Designing a minibinder against a Leifsonia DUF6916 protein

A tryptophan, with its broad, flat indole ring, sits on one of the strands of our target, a DUF6916 domain-containing protein from an unclassified Leifsonia. The sequence used here may be a single domain of that protein. The binder is a helical miniprotein of 94 residues. Every structure and outcome below comes from a prediction model, and no binding was measured.

The target sequence is: MSLTAYERWSAANGADLEAVDGAGTRYRIHLASISDQQTDGAWTTFSVEFRAGTDFPAEQNSYDIVGAGIAEPVFVVPLARDAEGLRLEAVFTQDKEQA

The starting binder is: MSEKRRRREKREVREEIEDIFEDGLKELEELAKRSGNNKKFRRQVRHAKKFLRNEFEEILSEVDEEDSEEALKFLKFRLKGKFRSILNVLRRRQ

Computed backbone of the complex, before any changes:
């Protein structure tokens, strides 16, 4: 009945989301892509890439990410900067036996 | 004129990335030791090491392609972030 993390983030792919830091500051981010799921033994891992504006902090941090069926804390890492702002990454690992 | 300085900077970043990787492997090994004879957990640590080594090699190969201090900083953040994510999961499982 409950969705896996991969299913939840896949369903949110392409959506605009809100990232909220520990001080309550809200940033609009866009879920630009989700990787294929890699399975090795009892583990699965996947990553997502977000796009954020120029005002998004260029530091790794944890954010509460909310929207499009997502509501969870996520550790976010800057990957690159371009003319539109920052590209960000989050990596998820899941125990396959959680099902 | 600054070519020599840039090569030195890239060499230093490469060394820092290698240090981050080695420190992370030590943390993973310490977790495996503390698990005793937990065969499943030790297998999970082994899988994590393989994944992180692949990420390390990819990040290291990108150092020569980056031309800015910020981009080189982001390469270090990528590796640190991946280790943090994996270690957090493993620590919750013991």
């Amino acid at each position: 009945m409950s969705l896996t993390a991969y299913e939840r983030w896949s369903a949110a792919n392409g959506a605009d989301l809100e990232a909220v830091d520990g001080a309550g500051t809200r940033y609009r981010i866009h879920l630009a892509s989700i990787s294929d799921q890699q399975t090795d033994g009892a583990w699965t891992t996947f990553s997502v890439e977000f796009r954020a504006g120029t005002d998004f902090p260029a530091e790794q941090n944890s954010y509460d990410i909310v929207g499009a069926g997502i509501a969870e804390p996520v550790f976010v890492v800057p990957l690159a900067r371009d003319a539109e702002g920052l590209r960000l990454e989050a990596v998820f690992t899941q125990d396959k036996e959680q099902a | 004129m600054s070519e020599k300085r840039r090569r030195r900077e890239k060499r230093e970043v490469r060394e820092e990335i290698e240090d981050i990787f080695e420190d992370g492997l030590k943390e993973l090994e310490e977790l495996a030791k503390r698990s005793g004879n937990n065969k499943k957990f030790r297998r999970q640590v082994r899988h994590a090491k393989k994944f992180l080594r692949n990420e390390f090699e990819e990040i290291l190969s990108e150092v020569d392609e980056e031309d800015s201090e910020e981009a080189l900083k982001f390469l270090k953040f990528r590796l640190k972030g991946k280790f943090r994510s994996i270690l957090n999961v493993l620590r919750r499982r013991q």

Each trial makes one substitution in the binder and is compared with the best design so far. At first that is the starting design, which the model cannot place on the target with confidence.

What does Leu90Met do in the binder's third helix? Result: the substitution is computed to be neutral. Methionine is hydrophobic like leucine, but longer and more flexible, and it rests against the target's Trp43. That contact brings no overall gain, so leucine stays.

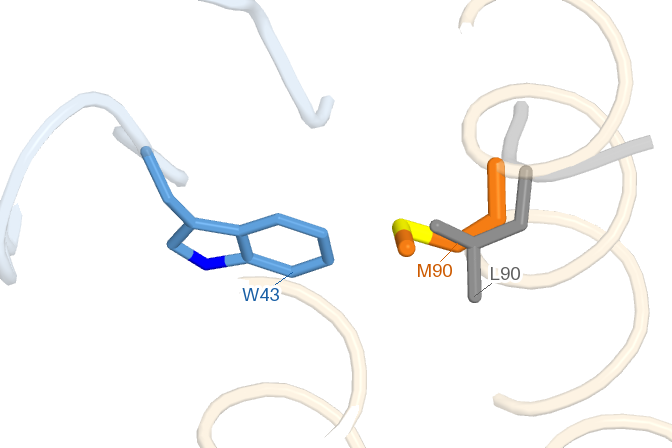
Leu90Met beside the target's Trp43, with the old side chain in gray, the new one in orange and target residues in blue. Dashes in these pictures mark polar contacts in a single prediction; the discussion ignores those that don't recur across predictions.

How does Phe51Ser, in the second helix, fare? Result: it is computed to be unfavorable and is dropped. Neither version has a reliable placement, so contacts cannot explain the decline. Trading an aromatic ring for a small hydroxyl side chain may remove useful hydrophobic surface.

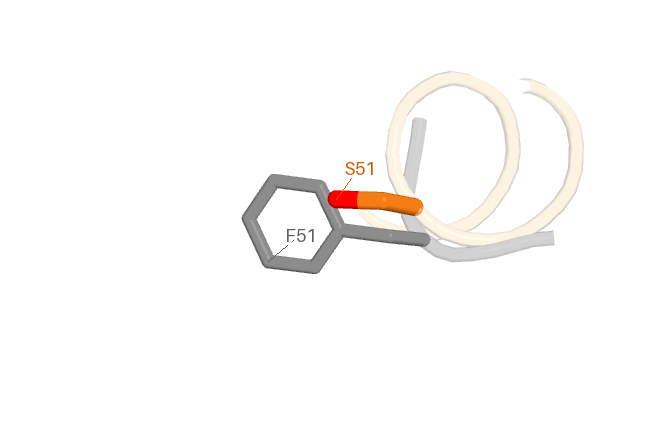
Phe51Ser, with the old binder laid onto the new pose and no target residue near enough to draw.

What about Arg93Asn, near the end of the third helix? Result: the computed effect is negligible, and arginine stays. A long, positive side chain becomes a short, neutral amide, but the binder's position is uncertain with either.

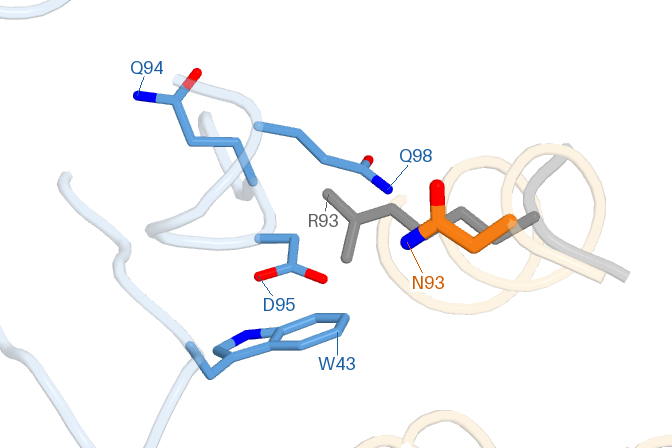
Arg93Asn with the target's Trp43, Gln94, Asp95 and Gln98.

What happens with Lys50Trp in the second helix? Result: this is also computed to be neutral and is set aside. Tryptophan offers a large surface for burial in place of a charge, yet the model still finds no convincing way to dock the binder.

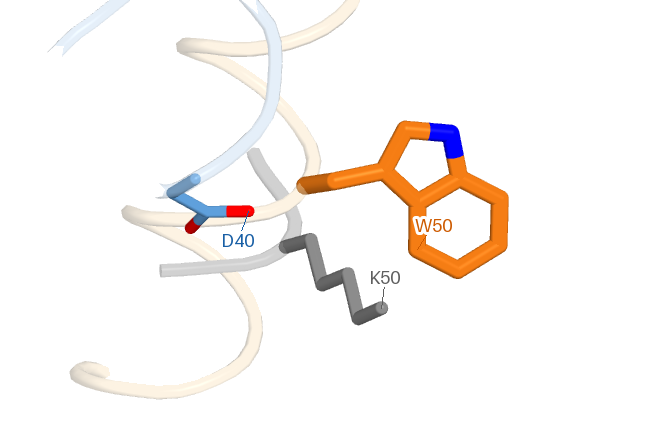
Lys50Trp with the target's Asp40.

How does Leu90Ile compare in the third helix? Result: the design is computed to be about as good as before, so leucine remains. Isoleucine has the same size but branches closer to the backbone, and it makes no consistent contact with the target.

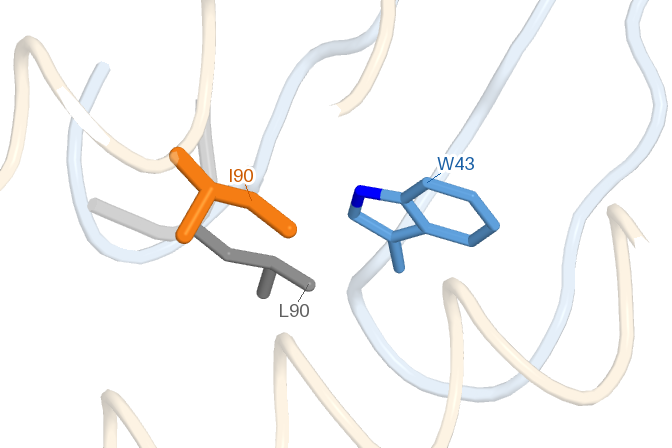
Leu90Ile with the target's Trp43.

What does Ser85Arg do on the same helix? Result: the change is computed to be unfavorable, and serine is kept. Arginine adds bulk and positive charge, either of which could be the problem. With no dependable pose before or after, the cause remains open.

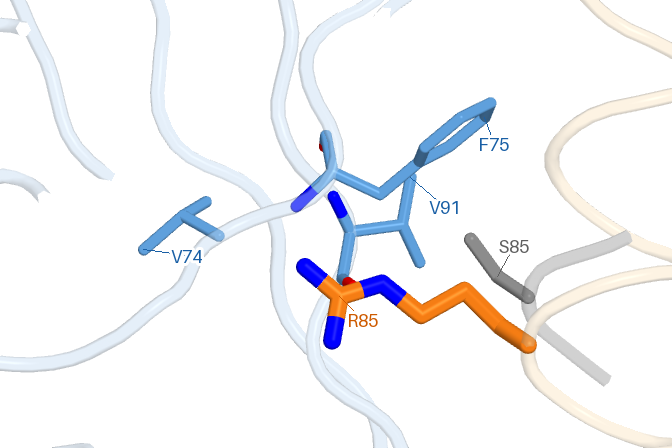
Ser85Arg with the target's Val74, Phe75 and Val91.

What about Lys73Gln, earlier in the third helix? Result: it is computed to make little difference and is not carried forward. Glutamine removes the charge while keeping the position polar, and it finds no lasting partner on the target.

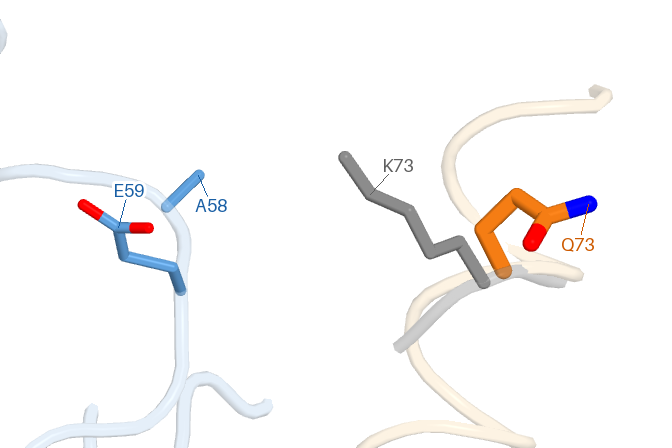
Lys73Gln with the target's Ala58 and Glu59.

How does Phe77Trp fare, one turn farther along? Result: the computed outcome is neutral, and phenylalanine stays. The larger ring leaves the binder's placement unresolved, so this trial says little about which aromatic side chain fits here.

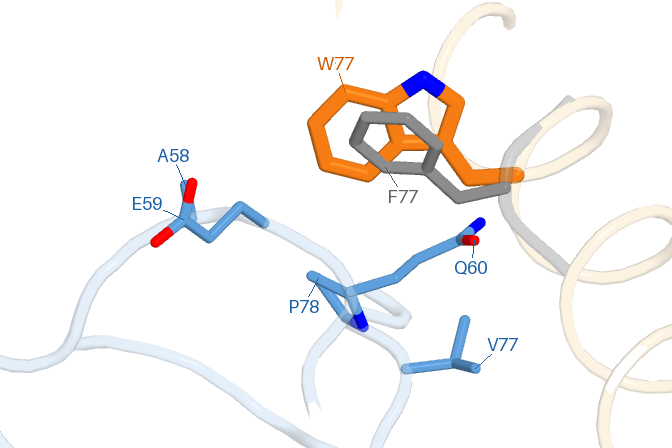
Phe77Trp with the target's Gln60, Val77 and Pro78.

What happens with Gly81Phe, in the middle of the third helix? Result: it is computed to be unfavorable and is discarded. A position with no side chain acquires a bulky ring. Crowding is plausible, though neither version is docked well enough to show it.

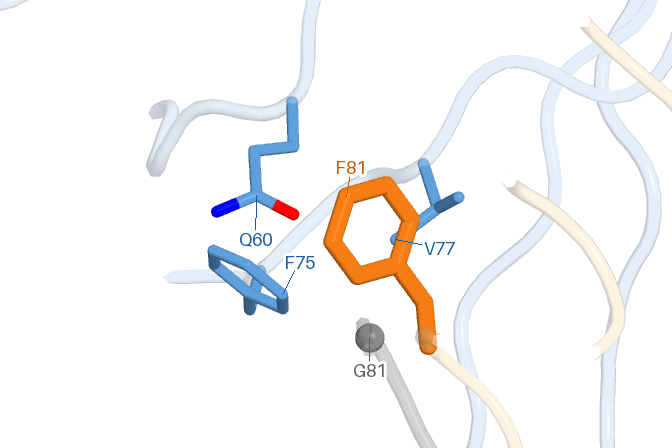
Gly81Phe with the target's Gln60, Phe75 and Val77.

And Gly81Thr at the same position? Result: this one is computed to be neutral, so glycine remains. The pose is still uncertain. Threonine is much smaller than phenylalanine, which may be why it carries no evident cost.

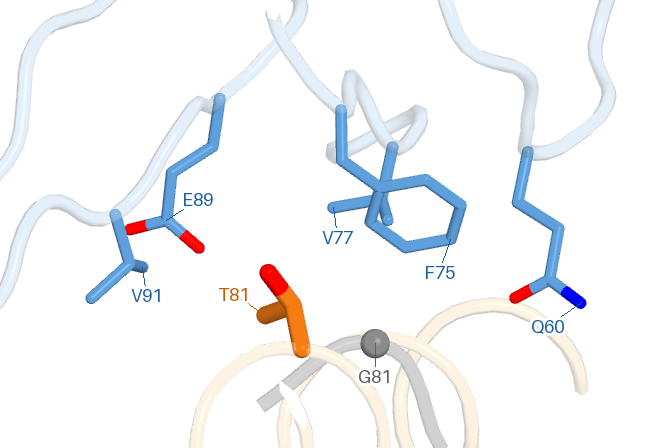
Gly81Thr with the target's Phe75, Val77 and Val91.

What does Ala48Gly do in the second helix? Result: it is computed to be strongly favorable and becomes the best design so far. The binder now has a defined place on the target, with Gly48 just grazing Trp43. So faint a contact cannot explain the gain alone. Glycine usually makes a helix less stable than alanine does, but losing the methyl group may let this helix settle closer to the indole ring. The trials that follow carry Gly48.

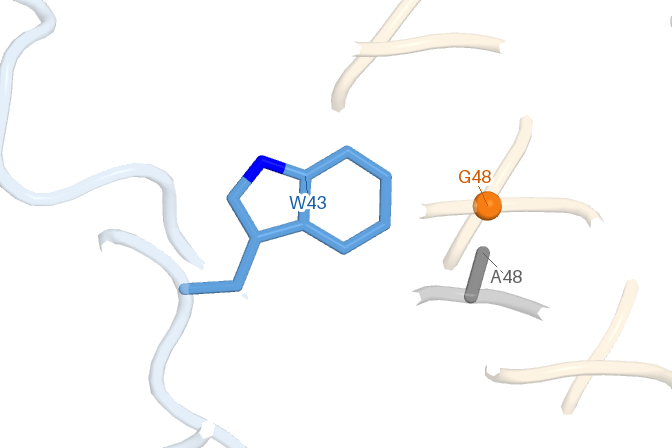
Ala48Gly with the target's Trp43.

How does Phe77Tyr fare in the third helix? Result: the substitution is computed to be strongly unfavorable, and phenylalanine is retained. Both rings lie against the target's Gln60, Val77 and Pro78, and the binder's Arg93 even gains a contact with Asp95, so the contacts do not account for the loss. Tyrosine's hydroxyl may be costly to bury in this largely nonpolar patch. Tryptophan was neutral here, but in a design with no settled pose to lose.

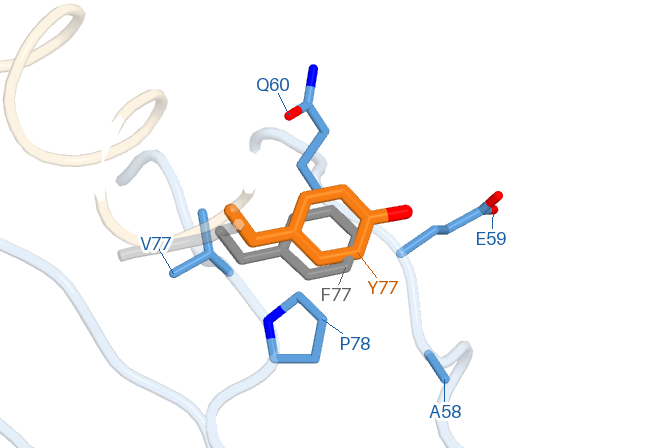
Phe77Tyr with the target's Gln60, Val77 and Pro78.

What about Ile86Leu, farther along that helix? Result: it is computed to be highly unfavorable and is dropped. Ile86 sits against the target's Trp43, whereas with leucine the model loses confidence in the whole placement. The two side chains are isomers, which suggests that shape matters here as well as hydrophobicity.

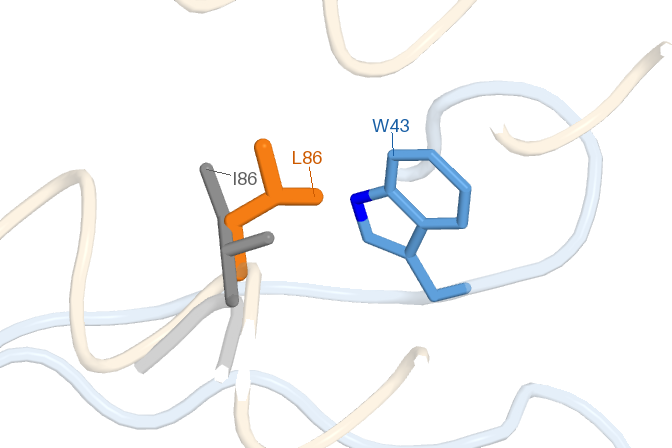
Ile86Leu with the target's Trp43.

What happens with Gly81His, in the middle of the same helix? Result: a strongly unfavorable effect is computed, and glycine stays. Gly81 lightly brushes the target's Phe75, Val77 and Val91, and with histidine the binder no longer docks reliably. There is probably too little room for a ring. That fits the earlier decline with phenylalanine and the neutral outcome with the smaller threonine, although both were tried before the pose was defined.

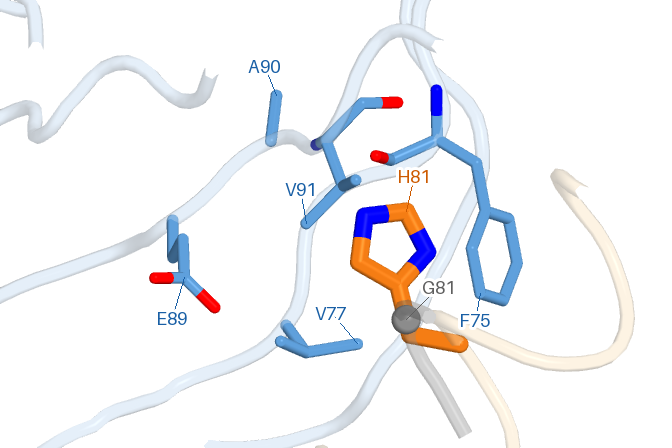
Gly81His with the target's Phe75, Val77 and Val91.

How does Lys80Met fare next door? Result: it is computed to be neutral, so lysine is kept. Lys80 donates a hydrogen bond to the target's Gln60, while methionine simply leans against that residue. The packing may make up for the lost bond, or the bond may contribute little.

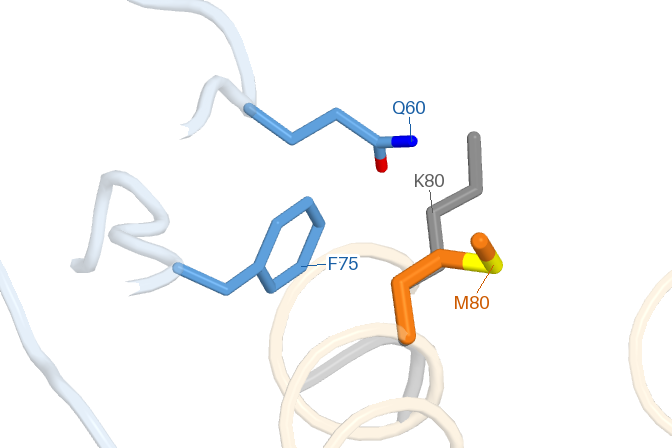
Lys80Met with the target's Gln60 and Phe75.

What does Arg93Asn do at the end of the third helix, now that Gly48 is present? Result: it is computed to be favorable and joins the best design so far. Arg93 rests against the target's Gln98. Asparagine keeps that contact, and also touches Asp95 and forms a hydrogen bond with it. Elsewhere, the binder's Val89 gains contact with Asp95 and Lys80 gains packing against Gln60. The short amide seems better placed to meet Asp95 than the long arginine, despite giving up a complementary charge. The same substitution was neutral in the starting design, presumably because such a bond helps only once the helix is in position.

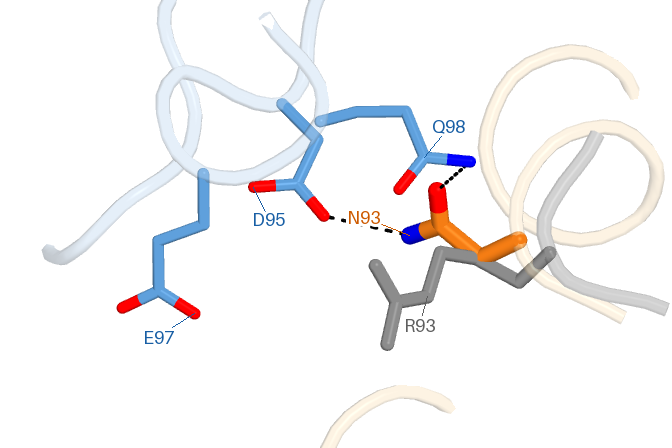
Arg93Asn with the target's Asp95, Glu97 and Gln98.

What about His47Asp in the second helix? Result: the change is computed to be strongly unfavorable, and histidine remains. His47 lies against the target's Asp40 and Trp43 and forms a hydrogen bond with the backbone of Asp40. Aspartate keeps only the Trp43 contact, and the binder's Val89 also loses touch with Asp95. A carboxylate cannot donate a hydrogen bond as histidine can, and it is probably repelled by Asp40.

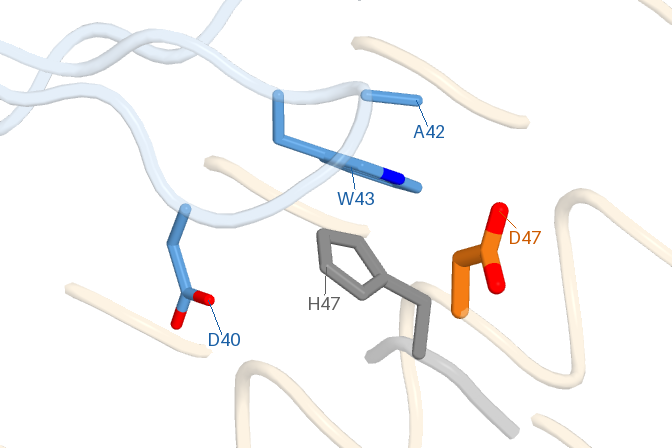
His47Asp with the target's Asp40, Ala42 and Trp43.

How does Lys82Arg fare in the third helix? Result: it is computed to be favorable and is added to the best design so far. Lys82 only skims the target's Thr45 and Val91, whereas arginine forms a salt bridge with Glu89 and sits against Val91. The charge is unchanged, so the gain probably comes from the reach and broad hydrogen-bonding edge of the guanidinium group. It comes despite lost packing between the binder's Phe51 and Asp40, and between Lys80 and Gln60.

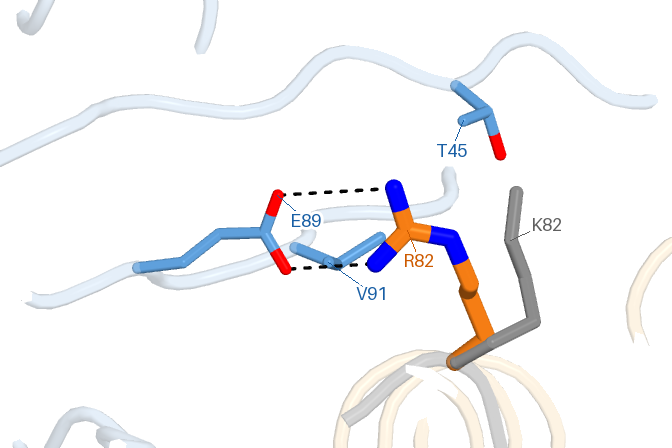
Lys82Arg with the target's Thr45, Glu89 and Val91.

What happens with Leu90Gln on the same helix? Result: it is computed to be strongly unfavorable and is not kept. Leu90 lies against the target's Trp43, which glutamine hardly reaches. The binder's His47 loses its hydrogen bond and packing with Asp40, touching Gly41 instead, and Phe51 loses Thr45. A new salt bridge from the binder's Lys73 to Glu59 does not compensate. A polar amide is probably a poor partner for the indole, and the second helix appears to shift as a result. Methionine and isoleucine, both nonpolar, were neutral here, though only in the starting design.

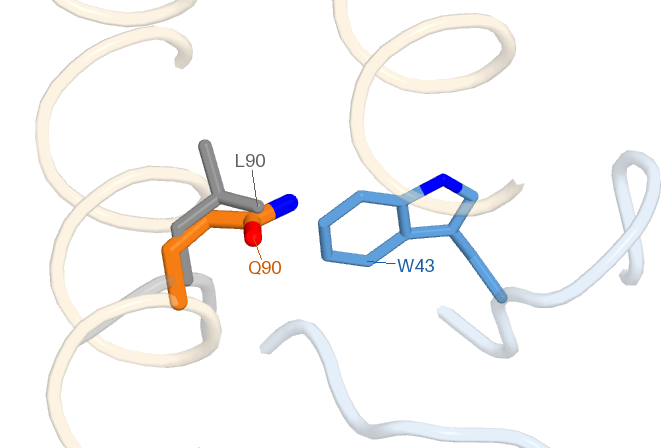
Leu90Gln with the target's Trp43.

The best design overall is Ala48Gly + Lys82Arg + Arg93Asn. It is computed to be far more favorable than the start, and its predicted interface is confident.

Its sequence is: MSEKRRRREKREVREEIEDIFEDGLKELEELAKRSGNNKKFRRQVRHGKKFLRNEFEEILSEVDEEDSEEALKFLKFRLKGRFRSILNVLRRNQ

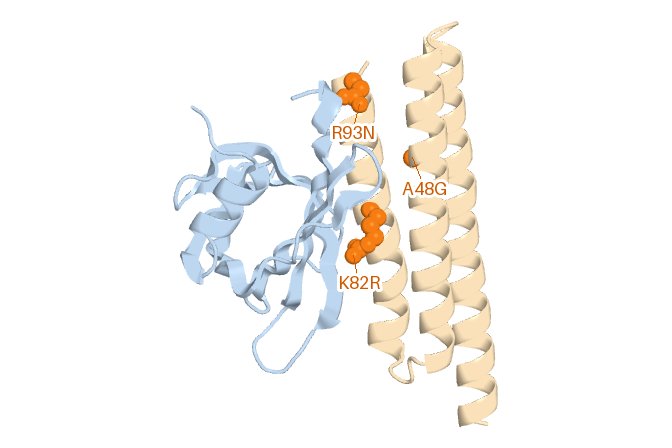
The final complex, with the target in pale blue, the binder in pale orange and the side chains that differ from the start as orange spheres.

So what does this target want from a binder? The predictions favor a close, mostly hydrophobic fit around its Trp43, supplied by the binder's His47, Phe51, Ile86, Val89 and Leu90. They prefer glycine to alanine at position 48, isoleucine to leucine at 86, and a nonpolar side chain at 90. They also favor keeping the ring at 51 and a hydrogen-bond donor at 47 for the backbone of the target's Asp40.

Along the third helix, the predictions favor phenylalanine at 77 against the target's Gln60, Val77 and Pro78, and a small residue at 81, with glycine unbeaten. The binder's Phe74 covers Ala58 and Pro78 through Ala80, while Arg78 and Arg84 lie against Leu79 and Phe75, although these three binder positions were never varied. The binder's Ser85 fits against Val91 and Phe92 and forms a hydrogen bond with Thr93.

Among polar residues, the predictions favor arginine at 82 for the target's Glu89 and asparagine at 93 for Asp95, while position 80 accepts lysine or methionine. The modelled interface also has a salt bridge from the binder's Glu70 to Arg81, and hydrogen bonds from Gln44 to Asp95 and from Arg92 to the backbone of Thr93, none of them tested by substitution. The changes to avoid, by these predictions, are an acid at 47, serine at 51, tyrosine at 77, a ring at 81, arginine at 85, leucine at 86 and glutamine at 90.